The target is an ABC transporter domain-containing protein, from a family that uses ATP to drive transport across membranes.

Target sequence: MIDIDQLTWTLRGRTILDHVSFRAAPRRVTGFVGPNGAGKSSTLRVLLGLQTPTSGEATISKRRYRDFGRPLDHIGASLGGAGAHPSRRAVDHLGWVAASHGYGRARVHEVLEQVGLAHAAKARVRTFSLGMAQRLGIATALLGDPEVLVLDEPINGLDPEGIRWIRTLVRRRADDGGTVLLSSHVMAELATVADDLVVISGGRVRASGTVSEVVAGHGGLEEAFFALTTEEGR

Starting minibinder, 77 residues: MLSKKDLEEAKKEIQEILSPYKPDEIGPDEIDIALAKYLFKNKSKLDKEEAQQLVDEFGGFDPFEREQFLALFKPRQ

In silico complex, binder last:
């Protein structure tokens, strides 16, 4: 379970997040959607212990990320791209992350297979296409076989086969009892995989509920997104 | 902050982790993996500032990797 409660973050007098509240439930895929600059990445960085909020709280299974002794056993995250030094071989990037939690080389090779990068294990990350970089980021998120996945823009840069692969991955994780939070700036991408949506704009939650509930009263996905995220539609 | 003695002890343990490699096989990746193993083994003994000090002294992590790894450590005081 992910719980964001009254999350506020002010940077140099500018409010970036303004009392953001929402939940991502177990056994469900939750889509976190909004235009670029709406506060999606800032929310995820607070959730993952990379930023301290001005006030409010972000928890995973009732604990802050920093309070986990072995966070990768429970929480896998990809915050965009490979998340790796460009000069590293993919296997060496996964190697140090695995070493940080005592995972072995067999697990490193298993996740490379799962994401379809076994052929590029020894290649330097700087040579990766955007799709390969995204797959490496997801392989990193999978290392601990976690029950919670937090993926920032995971569909960006993937071809149609890669998109189907992501949908299958996150659906299986949720069906196995896990919690999945995915971000996107494209509501249509999330509507095909998410059970629930959280719409954010201007650092504030504008709507949350099932996909059907969020779209209700609008002419479709694009109209709902426009109505919820712009001054004209509000 | 770690004392000079503590840094030398950490260096010894990291060298022991590296001991299976021939000297010419040890590059930045091997050092960083060994450092990650050391820090994981000693996680309960180190706070964030001490872990930062070891990363600065021995590691070649880029700033993003460093930020991610150090988020695992708490202030002890």
């Amino acid at each position: 379970m992910i719980d964001i409660d009254q999350l506020t973050w002010t940077l140099r007098g500018r409010t970036i997040l303004d009392h953001v509240s929402f939940r991502a439930a177990p056994r469900r895929v939750t889509g976190f959607v909004g235009p670029n600059g709406a506060g999606k990445s800032s929310t995820l960085r607070v959730l993952l212990g990379l930023q301290t909020p001005t006030s409010g709280e972000a928890t995973i299974s009732k604990r802050r990320y920093r309070d986990f002794g072995r966070p990768l056993d429970h929480i896998g995250a990809s915050l965009g791209g490979a998340g790796a030094h460009p000069s590293r071989r993919a296997v060496d990037h996964l190697g140090w992350v695995a070493a940080s939690h005592g995972y072995g080389r067999a697990r490193v090779h298993e996740v490379l297979e799962q994401v379809g990068l076994a052929h590029a294990a020894k290649a330097r990350v700087r040579t990766f296409s955007l799709g390969m970089a995204q797959r490496l980021g997801i392989a990193t998120a999978l290392l601990g076989d976690p029950e919670v996945l937090v993926l920032d823009e995971p569909i960006n840069g993937l071809d149609p086969e890669g998109i189907r692969w992501i949908r299958t991955l996150v659906r299986r994780r949720a069906d196995d009892g896990g919690t999945v939070l995915l971000s996107s700036h494209v509501m249509a991408e999330l509507a095909t995989v998410a059970d629930d949506l959280v719409v954010i704009s201007g650092g504030r939650v504008r709507a949350s509920g099932t996909v059907s509930e969020v779209v209700a009263g609008h002419g479709g996905l694009e109209e709902a997104f426009f109505a919820l995220t712009t001054e004209e539609g509000r | 902050m770690l004392s000079k003695k503590d840094l030398e002890e950490a260096k010894k343990e990291i060298q022991e982790i590296l001991s299976p490699y021939k000297p010419d096989e040890i590059g930045p990746d091997e050092i960083d993996i060994a450092l990650a193993k050391y820090l994981f083994k000693n996680k309960s003994k180190l706070d964030k500032e001490e872990a930062q000090q070891l990363v600065d002294e021995f590691g070649g992590f880029d700033p993003f990797e460093r930020e991610q790894f150090l988020a695992l450590f708490k202030p002890r005081q």

The site spans a target helix bearing Trp96, Ala99 and Ser100, together with nearby loops bearing Arg70, His85 and Arg88. The binder faces it mainly with helices 2 and 4. All structures and changes in binding are computed, and none has been checked by experiment.

Each trial mutates the parent, the best binder so far, which is replaced only when a variant improves on it.

## Trial 1: positions 37 and 40

Should I expect Lys37 to Val with Phe40 to Met to leave binding intact, or change it?

Prediction: Change it, for the worse. On the parent's helix 2, Lys37 rests against target Ala99, and Phe40 against target Arg70, Ser100, His101 and Gly102. The variant cannot be placed reliably. Losing the ring may matter, but neither mutation is tested alone.

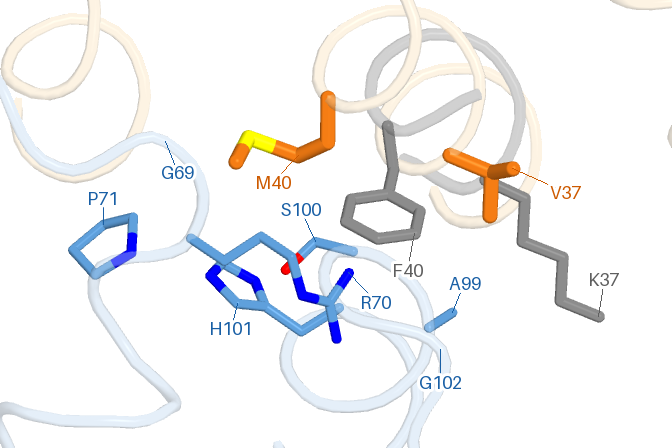
Phe40 to Met and Lys37 to Val near target Arg70, Ala99 and His101, with old side chains gray, new ones orange and target residues blue. Throughout, dashed lines are the polar contacts of just the one model drawn; the text follows the consensus of the predictions, so the two can differ.

## Trial 2: positions 37 and 64

Would Lys37 to Leu with Phe64 to Leu hurt the binder's grip?

Prediction: Yes, it would weaken binding greatly. The parent's Lys37 meets target Ala99, while Phe64, on helix 4, meets target Gly83. With no dependable model of the variant, the two effects cannot be separated.

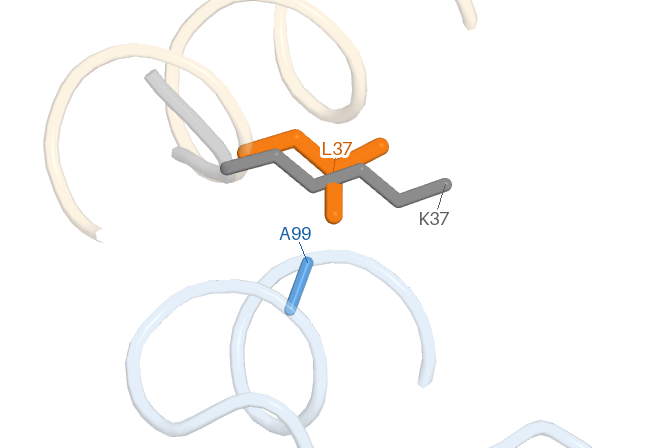
Lys37 to Leu beside target Ala99.

## Trial 3: position 69

After Phe69 to Thr, how well does this binder bind?

Prediction: Probably far less well than before. Phe69, on helix 4, lies against target Trp96 and Ser100. The new arrangement is uncertain, but small, polar threonine probably covers the tryptophan poorly.

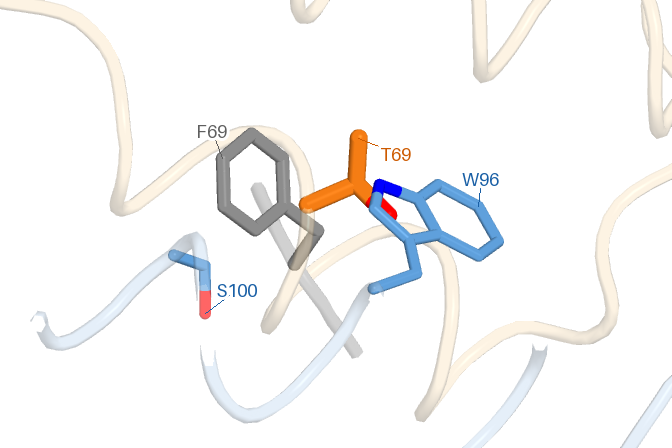
Phe69 to Thr beside target Trp96 and Ser100.

## Trial 4: positions 36 and 43

In the model, does Ala36 to Leu with Lys43 to Thr tighten or loosen the complex?

Prediction: It loosens the complex considerably. On the parent's helix 2, Ala36 touches target Ala99, and Lys43 hydrogen-bonds to the backbone of target Gly69. Leucine may crowd the interface and threonine may fall short, though no trustworthy structure shows either.

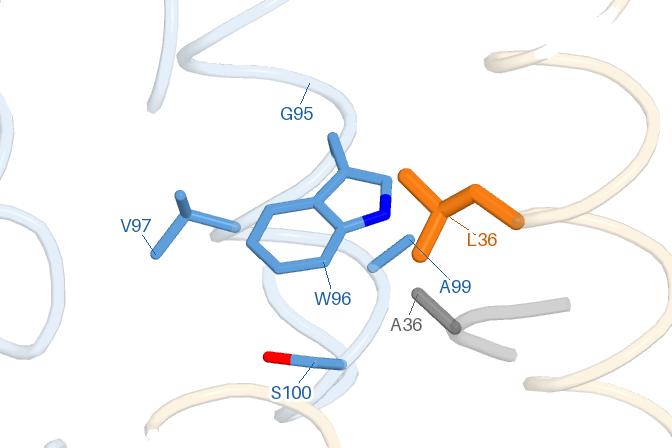
Ala36 to Leu near target Trp96, Ala99 and Ser100.

## Trial 5: position 32

Following Asp32 to Glu, how does the binder compare with the parent?

Prediction: It binds much worse. Asp32, on helix 2, forms a salt bridge with target Arg88. The variant's contacts are unresolved, but glutamate keeps the charge and adds one carbon, suggesting that length matters here.

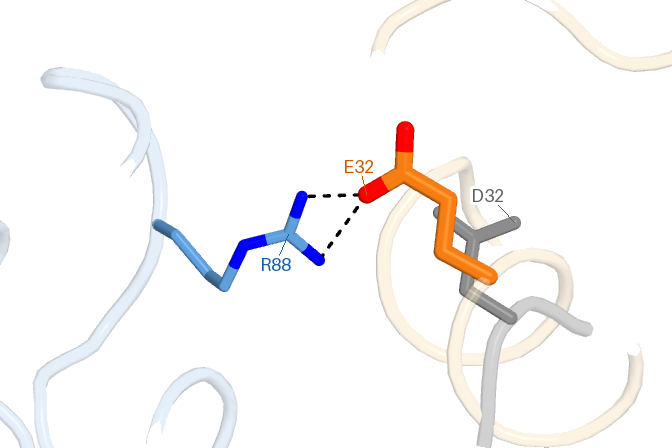
Asp32 to Glu beside target Arg88.

## Trial 6: position 36

Should I expect Ala36 to Met to preserve binding, or change it?

Prediction: Change it, much for the worse. Alanine's methyl group sits against target Ala99. The variant finds no convincing fit, plausibly because the two helices leave no room for methionine.

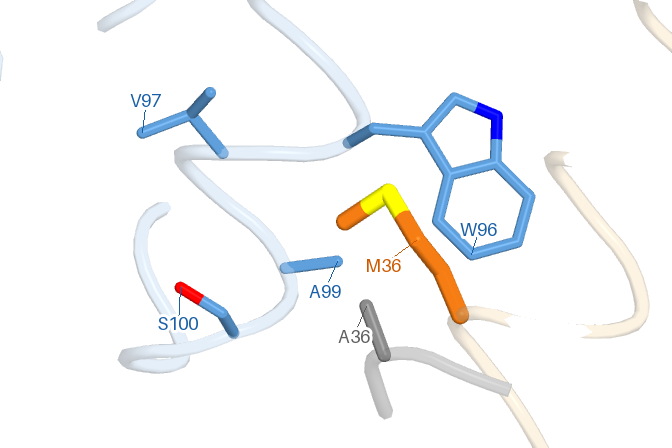
Ala36 to Met near target Trp96, Ala99 and Ser100.

## Trial 7: positions 32 and 64

Would Asp32 to Trp with Phe64 to His hurt the binder's grip?

Prediction: Yes, severely. Tryptophan cannot replace the salt bridge to target Arg88, and histidine makes the ring beside target Gly83 more polar. The variant's placement is unclear, as is each mutation's share.

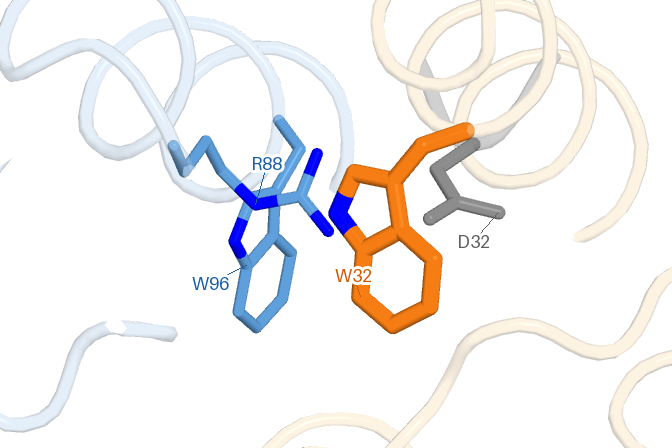
Asp32 to Trp near target Arg88 and Trp96.

## Trial 8: positions 40 and 62

After Phe40 to Tyr and Asp62 to Asn, how well does this binder bind?

Prediction: Probably far less well. Tyrosine adds a hydroxyl where Phe40 nestles against target Ser100 through Gly102, and asparagine removes a loop charge beside target His85. Either could be responsible, and the model is too uncertain to say.

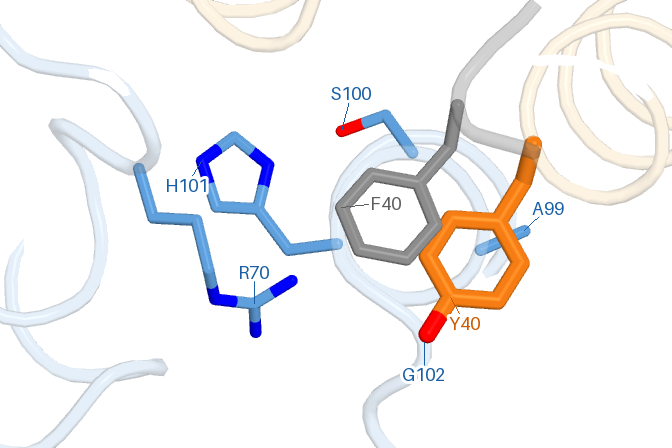
Phe40 to Tyr near target Arg70, Ser100, His101 and Gly102.

## Trial 9: position 60

In the model, does Gly60 to Tyr tighten or loosen the complex?

Prediction: It tightens the complex greatly. This loop glycine only grazes target Arg88, and tyrosine only brushes target His85 and Arg88, so direct contacts do not explain the gain. The effect may be indirect, since binder Asp29 now presses against target Arg88, and binder Ile33 against target Asp92. Tyr60 is carried forward.

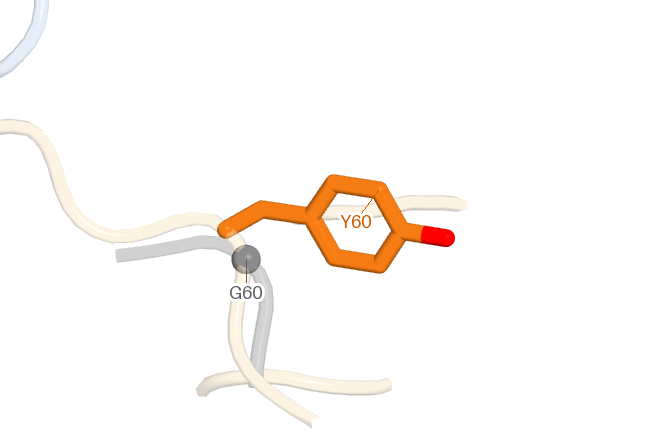
Gly60 to Tyr, with no target residue close enough to be drawn.

## Trial 10: position 67

Following Glu67 to Phe, how does the binder compare with the parent?

Prediction: It binds much worse. Glu67, on helix 4, forms a salt bridge with target Arg45 and touches target Leu50. Phenylalanine keeps only the leucine contact, and binder Phe64 leaves target Gly83. A bulky, uncharged ring may be unwelcome beside the arginine.

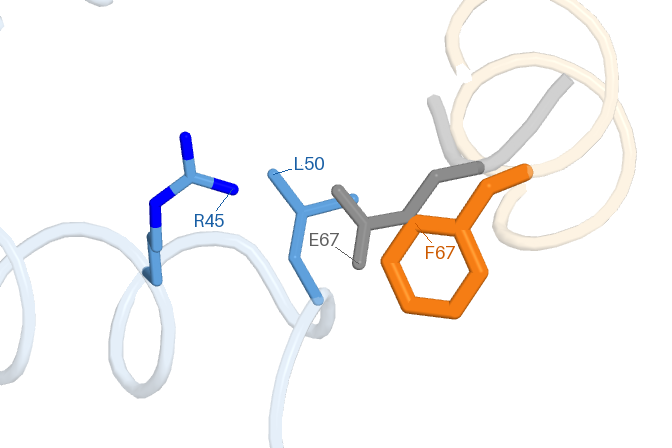
Glu67 to Phe near target Arg45 and Leu50.

## Trial 11: position 65

Should I expect Glu65 to Ala to leave binding intact, or change it?

Prediction: Change it, sharply for the worse. From helix 4, Glu65 hydrogen-bonds to the backbone of target His85, pairs with target Arg88 and leans on target Trp96. The variant's position is uncertain, but alanine's side chain can make neither polar interaction, which likely explains the loss.

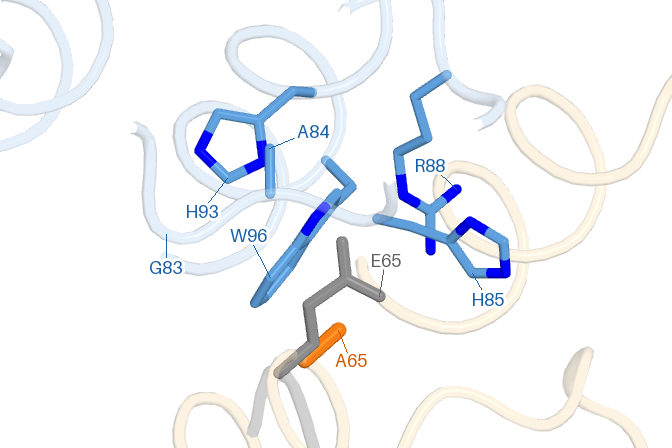
Glu65 to Ala, overlaid on the parent's pose, near target His85, Arg88 and Trp96.

## Trial 12: positions 29 and 32

Would Asp29 to Gln with Asp32 to Ile hurt the binder's grip?

Prediction: Yes, it would weaken binding greatly. Both helix 2 aspartates form salt bridges with target Arg88, and Asp29 also with target Arg124. Gln29 still touches target Arg88 and Asp92, and Ile32 reaches target Trp96, but these contacts apparently cannot replace the charge pairing.

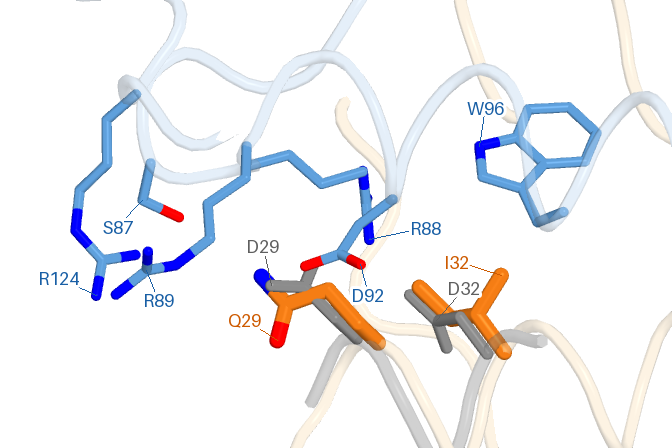
Asp29 to Gln and Asp32 to Ile near target Arg88, Asp92, Trp96 and Arg124.

## Trial 13: position 67

After Glu67 to Asp, how well does this binder bind?

Prediction: Probably about as well as before, so the parent stays. The shorter acid loses steady contact with target Arg45 and Leu50, while binder Asp62 gains a hydrogen bond to target His85. The salt bridge therefore seems dispensable, and phenylalanine's penalty may reflect its bulk or missing charge.

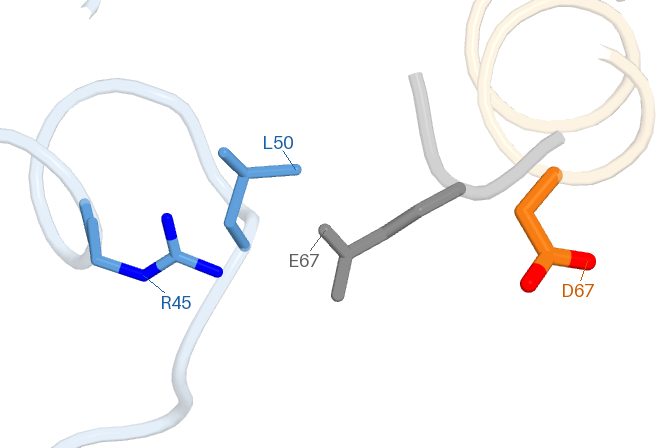
Glu67 to Asp near target Arg45 and Leu50.

## Trial 14: position 71

In the model, does Ala71 to Asp tighten or loosen the complex?

Prediction: It loosens the complex. Ala71, on helix 4, skims target Leu48, Gly49, Leu50 and Tyr65, whereas aspartate skims only Leu50. This largely nonpolar patch probably offers little compensation for stripping water from a charge.

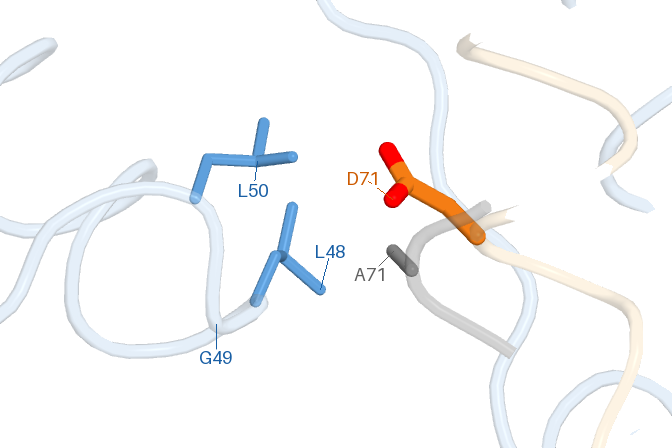
Ala71 to Asp near target Leu48, Gly49 and Leu50.

## Trial 15: positions 62 and 69

Following Asp62 to Arg and Phe69 to Leu, how does the binder compare with the parent?

Prediction: It binds better. Arg62 keeps the contact with target His85 and adds a hydrogen bond. Leu69 gives up target Ser100 but stays against target Trp96, presumably supplying nonpolar bulk that threonine lacks. Neither can be credited alone, and both are carried forward.

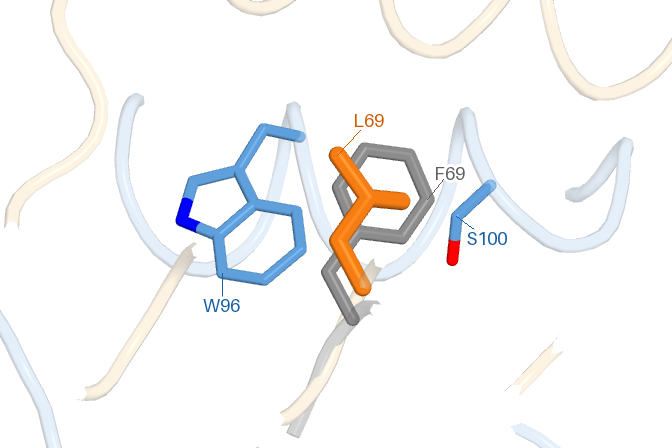
Phe69 to Leu beside target Trp96 and Ser100.

## Trial 16: positions 36, 62 and 71

Should I expect Ala36 to Tyr, Arg62 to Gln and Ala71 to Ile to preserve binding, or change it?

Prediction: Change it, much for the worse. In the parent, Ala36 fits against target Trp96, Ala99 and Ser100, Arg62 hydrogen-bonds to target His85, and Ala71 grazes target Gly49 and Leu50. No reliable complex emerges. Crowding at position 36 would match earlier trials, though the other mutations may contribute.

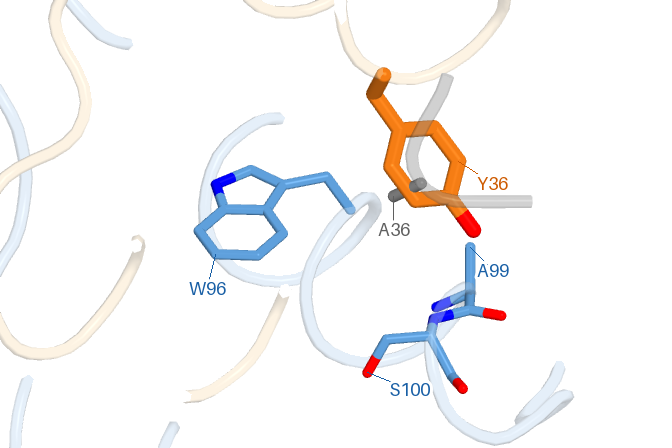
Ala36 to Tyr near target Trp96, Ala99 and Ser100.

## Trial 17: positions 62, 64 and 71

Would Arg62 to Ser, Phe64 to Lys and Ala71 to Val hurt the binder's grip?

Prediction: No, they would improve it. Ser62 loses the hydrogen bond to target His85, and Lys64 gives up phenylalanine's contacts with target Gly83 through His85. Val71, however, settles against target Gly49, Leu50, Tyr65 and Arg66, a patch alanine hardly reaches. That packing may outweigh the losses, although valine is not tested alone. All three are kept.

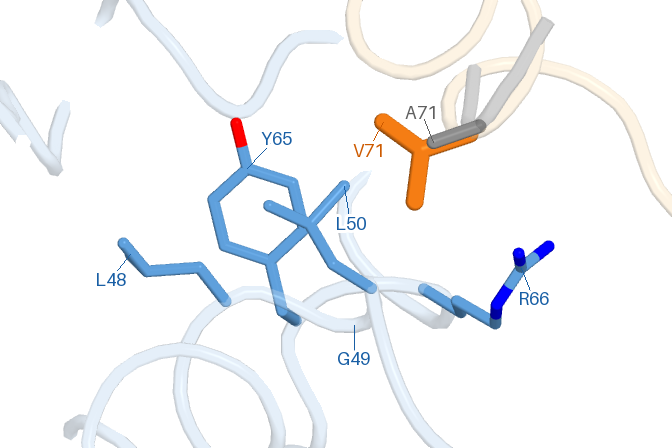
Ala71 to Val near target Gly49, Leu50, Tyr65 and Arg66.

## What the predictions favor

The best design carries Gly60 to Tyr, Asp62 to Ser, Phe64 to Lys, Phe69 to Leu and Ala71 to Val, and is predicted to bind far better than the start.

Final sequence: MLSKKDLEEAKKEIQEILSPYKPDEIGPDEIDIALAKYLFKNKSKLDKEEAQQLVDEFGYFSPKEREQLLVLFKPRQ

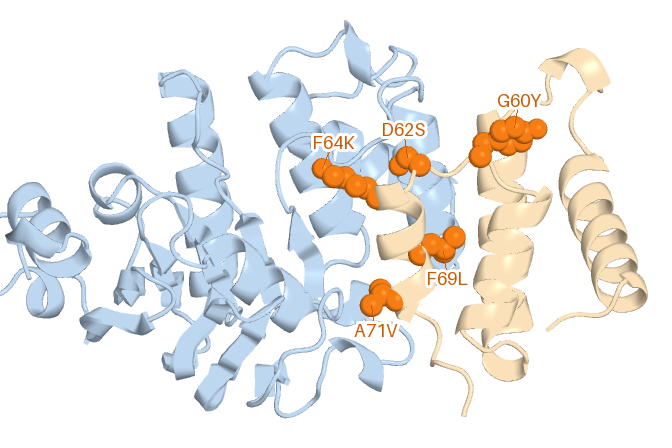
The final complex, with the target pale blue, the binder pale orange and side chains that differ from the start as orange spheres.

The predictions favor acidic binder residues around target Arg88: aspartate specifically at 32, glutamate at 65 and, less certainly, aspartate at 29. Along the target's Trp96 helix they favor a close nonpolar fit, with tiny alanine at binder position 36 and leucine or phenylalanine at 69. Binder Ile33, Phe40, Phe61 and Leu72 complete that surface, though none is tested alone.

Tyrosine is favored at binder position 60 despite little direct contact, and a modest nonpolar residue such as valine appears to suit 71. Positions 62 and 64 seem more permissive. The predictions argue against enlarging 36, lengthening the acid at 32, removing the acids facing target Arg88, or placing threonine at 69, phenylalanine at 67 or aspartate at 71.